Interviewer: What surface does this minibinder cover on its target, the bacterial glycine cleavage system H protein?

The target sequence is: MTDNTLPQDRSYTSEHIWLLEDDDGFIVGISDFAQAQLQEVVYVDMPAVGDMLEAGKEFGSVESMKSVNALFSPVSGKVAATNASLEDQPGLVNSDCYGQGWIVRLRKTDAPQTAPLLSAEEYQKFLGSLA

The starting binder, 94 residues long, is: SSEEEILRRRKRLREVMKKEVERLKKVGREELGKSEEELRKLEQDARWLKRYILENPERLREFIENLEKFKGASYEEMKEFIEREKEEARREAQ

The two are predicted to dock like this:
Amino acid sequence: MTDNTLPQDRSYTSEHIWLLEDDDGFIVGISDFAQAQLQEVVYVDMPAVGDMLEAGKEFGSVESMKSVNALFSPVSGKVAATNASLEDQPGLVNSDCYGQGWIVRLRKTDAPQTAPLLSAEEYQKFLGSLA
Amino acid sequence: SSEEEILRRRKRLREVMKKEVERLKKVGREELGKSEEELRKLEQDARWLKRYILENPERLREFIENLEKFKGASYEEMKEFIEREKEEARREAQ
């Protein structure tokens, strides 16, 4: 059911983070699976612009009334921007997790390290294994 | 409502913890010469502890009160507070 909603243009982690590369660097958010598990998001704890993130390390969190999920960076890099819309509209993480619900943009570093990355197909298989 | 009270306390916890971590990173870096690795570990410990407390709202009021008592404490005193609270929280989670 969610297979045809997984964007094919980006990579995913086992921590339910997606990573989209564009011309200038990376965009990071959470998958549809993750936002559905959280239910209504009420707060996103984002890093500061200029922070250096380390692949596989916690950099923030997404909070709902039900739970708080850590955000693990899929790639090392300097934070170029955070999604200011999430300050007033954290529910964009629920309604548009692959689009307007993005969380951070990172610039590439000289030697970018990544966490283990999964294609959309691999991520779908991973989700199936969580049954 | 109880939901509004929980959200208010969560907001307070986030504000105080963020301010204290920023202060500790500044003091540690500028006055005490702490390595960036040590400062990152301190921040990671504080994030872990915050997340645990946010997920256990019965602990929220008491933790905020204790954190307020240590607000402005020396680097080492606040670091010990965070480490002790994290150790206690891990025992509770078992």

Designer: Two binder helices lie across a patch of strands and loops, where the target's acidic Asp45, Glu58 and Glu63 mix with the more hydrophobic Tyr43, Phe59, Met65 and Val68. All structures and outcomes here are computed, and none is measured in an assay.

Interviewer: What does Arg47→Lys do in the binder's second helix?

Designer: It is expected to hurt. Arg47 forms a salt bridge with target Asp45 and a hydrogen bond to the backbone of target Phe59. With lysine, the model finds no reliable placement for the binder, suggesting that positive charge alone cannot stand in for arginine.

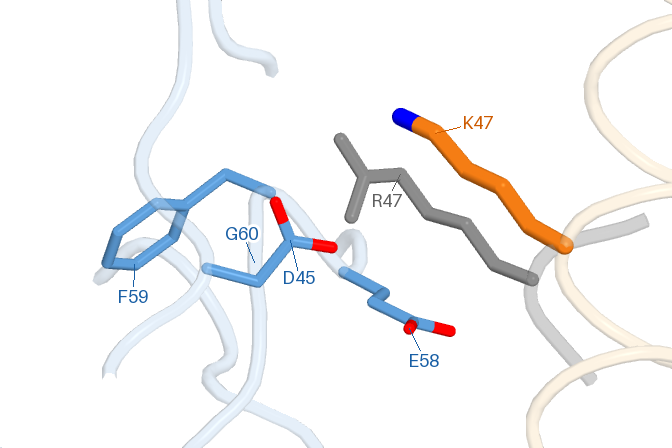
Arg47→Lys near target Asp45, Glu58, Phe59 and Gly60, with the old side chain gray, the new one orange and target residues blue. Only one of the repeated predictions is pictured each time, with dashes for its possible hydrogen bonds; only those that persist from model to model count as bonds in the text.

Interviewer: And Glu3→Pro, at the start of the first helix?

Designer: That is predicted to be harmless, but no better, so the starting design stays. Glu3 rests against target Met65, while proline makes no lasting contact, and binder Arg51 gains packing against target Glu58. Proline is often tolerated in a helix's first turn, which may apply here.

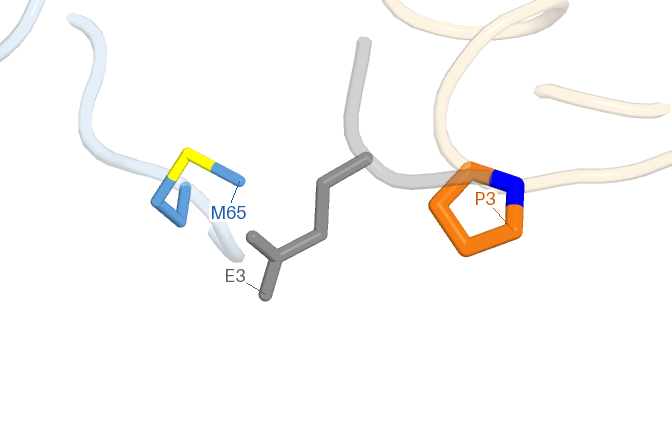
Glu3→Pro beside target Met65.

Interviewer: How about Glu55→Ser, in the second helix?

Designer: This variant is predicted to bind much more tightly and becomes the current lead. Glutamate lies against target Val68, which serine only grazes. Elsewhere, binder Gln44 gains a hydrogen bond to the backbone of target Glu58, and binder Arg47 loses its bridge to target Asp45. A smaller side chain may let the helix settle differently.

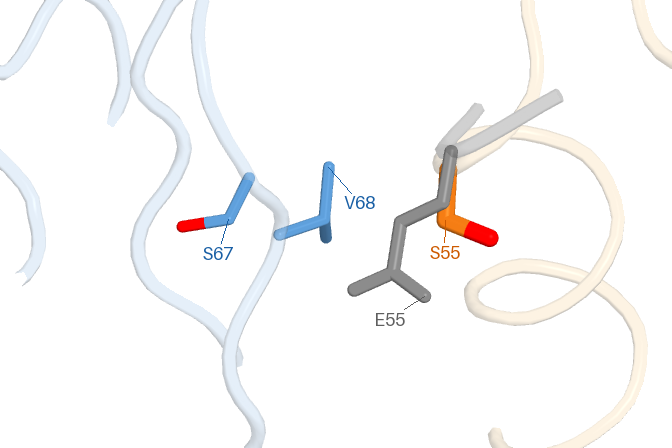
Glu55→Ser with target Ser67 and Val68.

Interviewer: What happens with Arg51→Phe, one turn back?

Designer: It is expected to hurt badly. Phenylalanine keeps arginine's contacts with target Val68 and Ala70 and adds Asn69, but gives up the salt bridge to Glu58. Binder Arg47 also lets go of target Glu58 and the Phe59 backbone, pairing with target Asp51. The new contacts apparently cannot repay those losses.

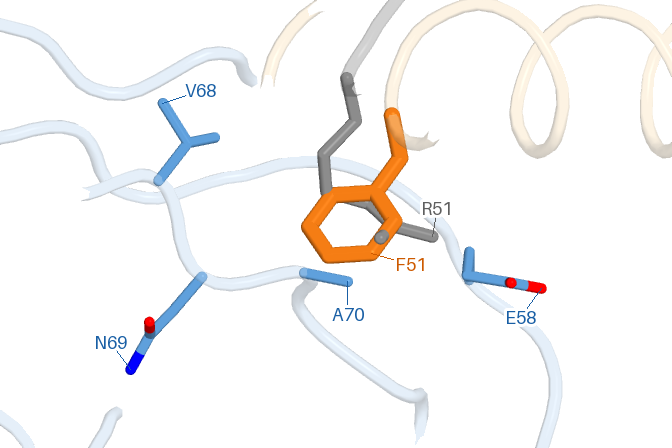
Arg51→Phe among target Glu58, Val68, Asn69 and Ala70.

Interviewer: What about Arg10→Leu + Arg14→Gln, both in the first helix?

Designer: By the model, that variant is far less likely to bind. In the current lead, both arginines pair with target Glu63; Arg10 also bonds to the target's Ser64 backbone, and Arg14 leans on its Tyr43. No dependable complex emerges without them. Losing charge beside Glu63 is a plausible cause, though the two changes cannot be judged separately.

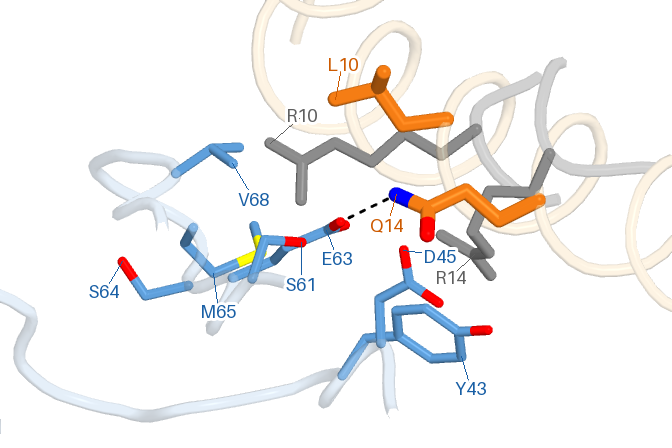
Arg10→Leu + Arg14→Gln with target residues including Tyr43, Glu63 and Ser64.

Interviewer: And Arg47→Leu + Ala73→Leu?

Designer: Together they are predicted to be helpful, and both enter the current lead. Leu47 keeps arginine's packing against target Glu58 and Phe59, without the backbone hydrogen bond, so a compact hydrophobic group may suit this spot. Binder position 73, in a loop, has no stable target contact before or after. This variant alone cannot divide the credit.

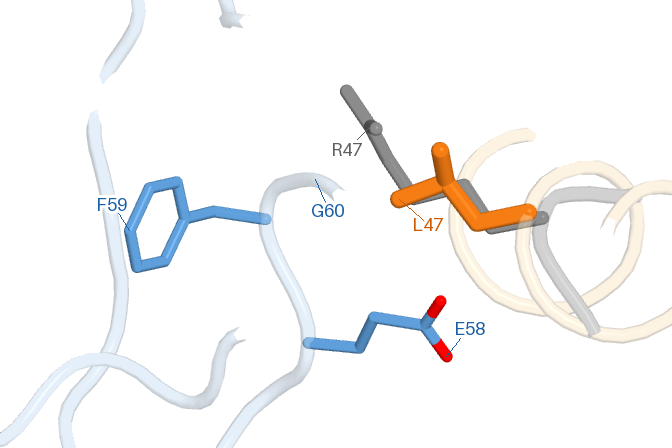
Arg47→Leu beside target Glu58, Phe59 and Gly60.

Interviewer: How does Gln44→Asn fare in the second helix?

Designer: It is predicted to bind much more weakly. Glutamine's hydrogen bond to the target's Glu58 backbone disappears, and binder Arg51 loses contact with target Val68. Asparagine offers the same amide on a chain one carbon shorter, probably too short to reach.

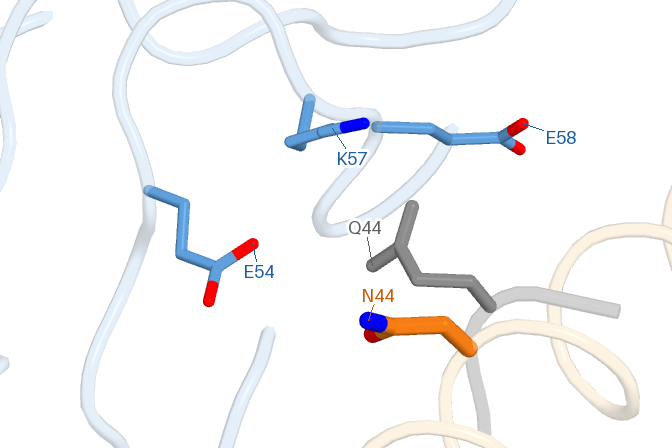
Gln44→Asn near target Glu54, Lys57 and Glu58.

Interviewer: What does Leu47→Arg do, with binder Leu73 still in place?

Designer: The reversal is expected to hurt. Arginine regains the hydrogen bond to target Phe59 and still lies against that residue, but lacks leucine's packing with target Glu58. This isolates position 47: leucine is favored in its own right, perhaps because its fit outweighs the hydrogen bond.

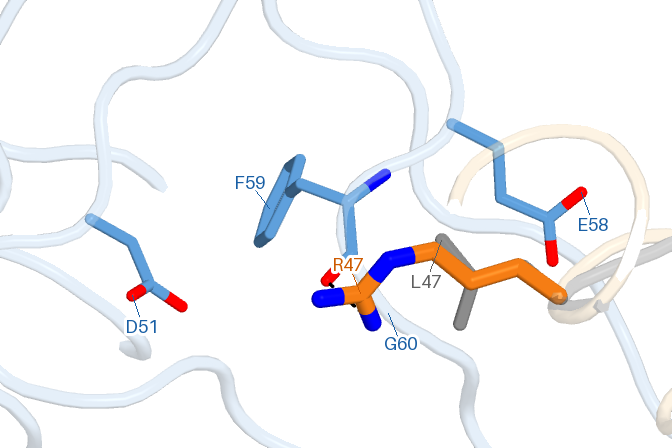
Leu47→Arg with target Asp51, Glu58, Phe59 and Gly60.

Interviewer: And Ser55→Arg?

Designer: That is predicted to be very harmful. Where serine only brushes target Val68, arginine presses against it and bonds to its backbone, while binder Arg51 loses its own Val68 contact. Since glutamate also fares far worse than serine, I infer that bulk is unwelcome here, whichever charge it carries.

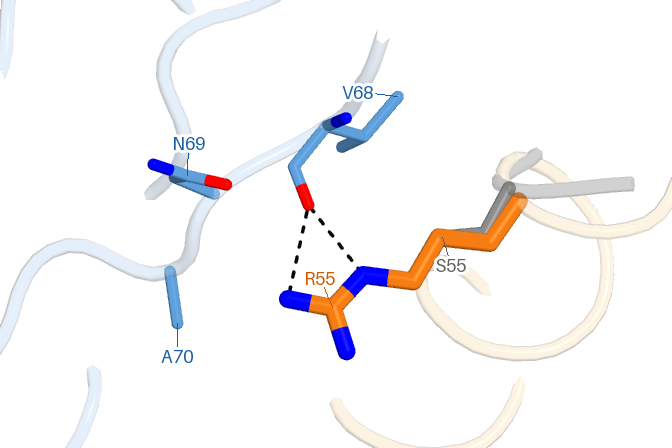
Ser55→Arg beside target Val68, Asn69 and Ala70.

Interviewer: What comes of Gln44→Met?

Designer: Binding becomes much less likely, by the model. Methionine skims target Glu58 and cannot donate glutamine's hydrogen bond. Binder Arg40 gains a bond to the backbone of target Met52, but binder Ile6 and Arg51 come away from target Met65 and Val68, respectively. Length without the amide seems insufficient.

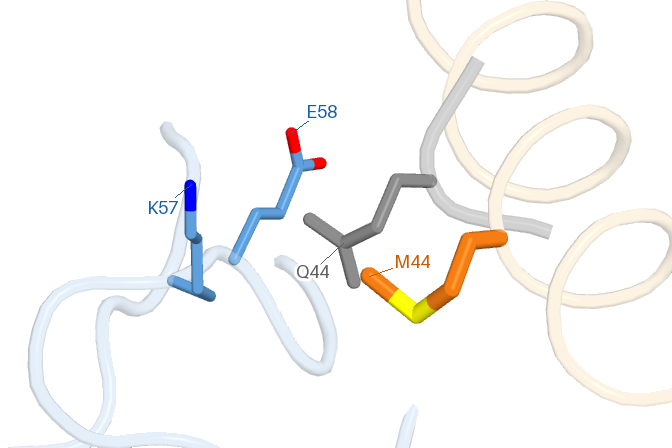
Gln44→Met near target Lys57 and Glu58.

Interviewer: Back in the first helix, what about Leu7→Trp?

Designer: The change is expected to hurt greatly. Leu7 nestles against target Met65, and with tryptophan the model cannot settle on a bound arrangement. The large ring may not fit beside that loop, though there are no trustworthy new contacts to confirm it.

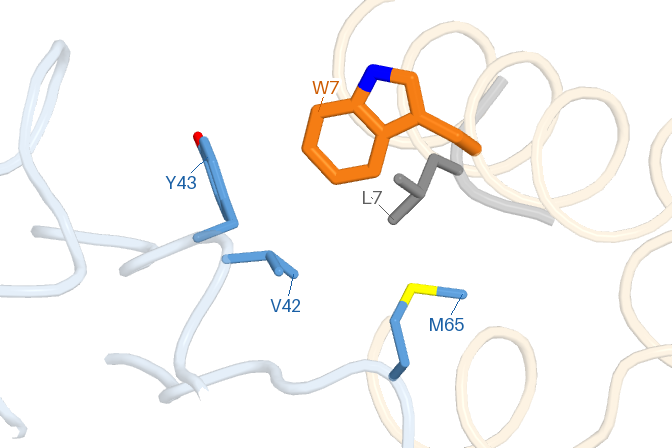
Leu7→Trp with target Val42, Tyr43 and Met65.

Interviewer: And Glu3→Leu?

Designer: This variant is predicted to bind far more weakly. Leucine touches target Met65 as glutamate does, but binder Ile6 loses its contact there. Leucine may displace its neighbor, although the contacts do not fully explain so large an effect where proline is tolerated.

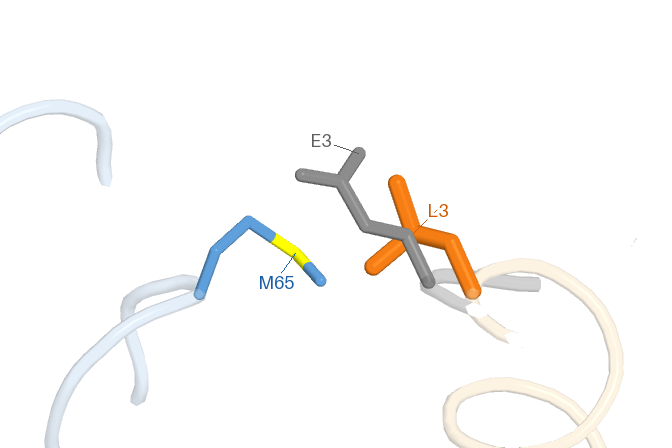
Glu3→Leu beside target Met65.

Interviewer: How does Gln44→Glu + Lys50→Arg compare, both in the second helix?

Designer: The pair is predicted to be strongly harmful. Glu44 trades the backbone bond at target Glu58 for a salt bridge with target Lys57, while Arg50 keeps lysine's bridge to target Asp45. Losing the hydrogen bond donor would fit the other results at position 44, but Arg50 may share the blame.

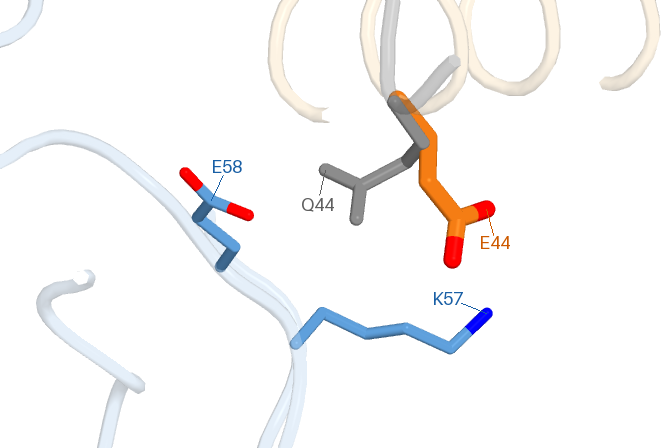
Gln44→Glu near target Lys57 and Glu58.

Interviewer: What does Arg51→Lys do?

Designer: It makes binding far less likely, by the model. Lysine retains contact with target Ala70 but loses both Val68 and the salt bridge to Glu58. Taken with the phenylalanine variant, this suggests that the position needs arginine's combination of reach, charge and a broad, flat end.

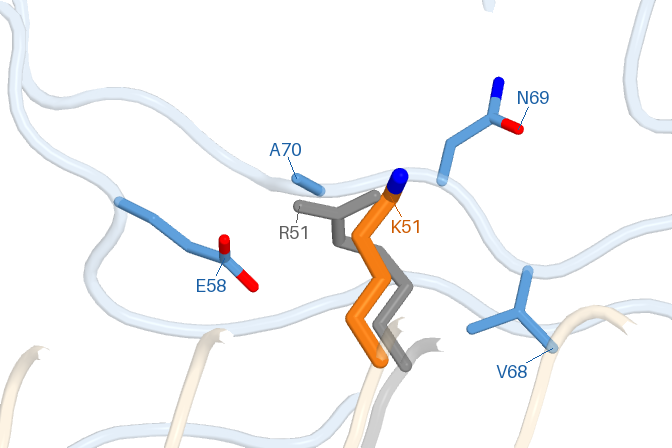
Arg51→Lys among target Glu58, Val68, Asn69 and Ala70.

Interviewer: And Glu3→Asp + Leu47→Asp?

Designer: Those changes are expected to hurt severely. In the current lead, Glu3 meets target Met65 and Leu47 covers target Glu58 and Phe59; the variant has no convincing docked position. Aspartate at 47 could be repelled by Glu58, but its effect cannot be separated from the shortening at position 3.

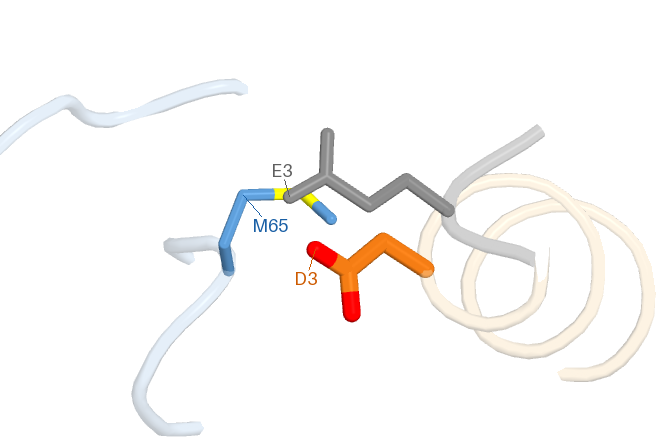
Glu3→Asp beside target Met65.

Interviewer: What about Leu7→Asn?

Designer: Much weaker binding is predicted. A small polar amide replaces the leucine lying against target Met65, and the binder's placement becomes uncertain. Alongside tryptophan, this suggests that both size and hydrophobic character matter at position 7.

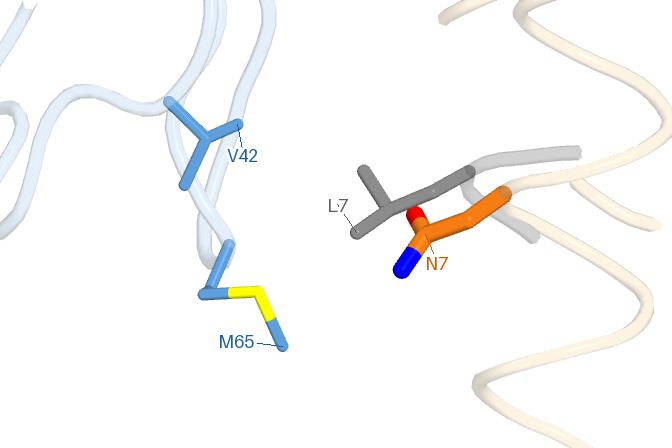
Leu7→Asn with target Val42 and Met65.

Interviewer: How does Leu47→Tyr turn out?

Designer: It is predicted to be very harmful. Tyrosine keeps leucine's contacts with target Glu58 and Phe59, adds Gly60 and bonds to the Phe59 backbone. However, binder Arg51 loses target Val68. The ring may shift the helix, gaining local contacts at the expense of the overall fit.

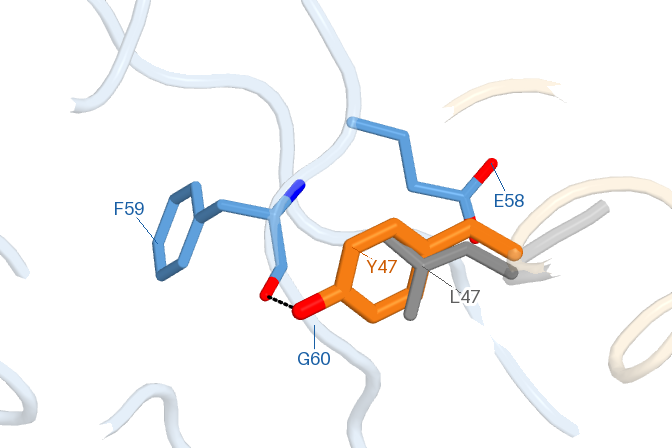
Leu47→Tyr beside target Glu58, Phe59 and Gly60.

Interviewer: And Leu54→Met, in the binder's second helix?

Designer: That is expected to help, and it joins the current lead. Leucine contacts target Val68; methionine keeps that contact and also lies against target Glu63. Its longer, unbranched side chain probably lets it span the two.

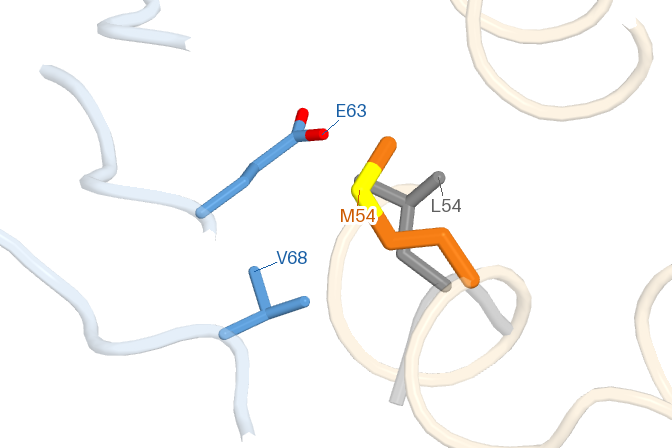
Leu54→Met with target Glu63 and Val68.

Interviewer: Which design comes out best overall?

Designer: The one carrying Arg47→Leu + Leu54→Met + Glu55→Ser + Ala73→Leu. It is predicted to bind much more tightly than the start, and its interface is modelled with confidence.

Its sequence is: SSEEEILRRRKRLREVMKKEVERLKKVGREELGKSEEELRKLEQDALWLKRYIMSNPERLREFIENLEKFKGLSYEEMKEFIEREKEEARREAQ

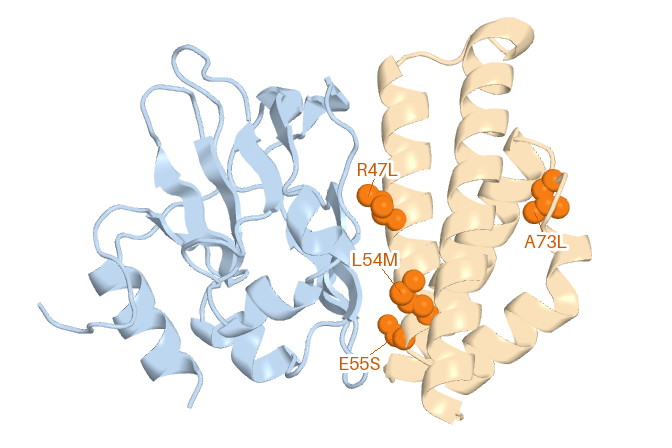
The final complex, with the target pale blue, the binder pale orange and side chains that differ from the start as orange spheres.

Interviewer: So what does this target want from a binder?

Designer: The predictions favor positive side chains facing its acidic residues, with medium-sized hydrophobic ones alongside. On the first helix, that means Arg10 and Arg14, assessed only as a pair, at target Glu63, and Leu7 against target Met65, accompanied by binder Glu3 and Ile6.

On the second helix, they favor Gln44 donating a hydrogen bond to the target's Glu58 backbone, Leu47 over target Glu58 and Phe59, and Arg51 pairing with target Glu58 while resting on Val68 and Ala70. Binder Lys50 pairs with target Asp45, flexible Met54 spans target Glu63 and Val68, and position 55 does best with a small serine.

They argue against removing or shortening the interface arginines at 10, 14 and 51, losing the glutamine at 44, placing leucine at 3 or asparagine at 7, and adding bulk at 7, 47 or 55. An extra contact is no guarantee of tighter predicted binding, particularly when a neighboring binder residue loses its own.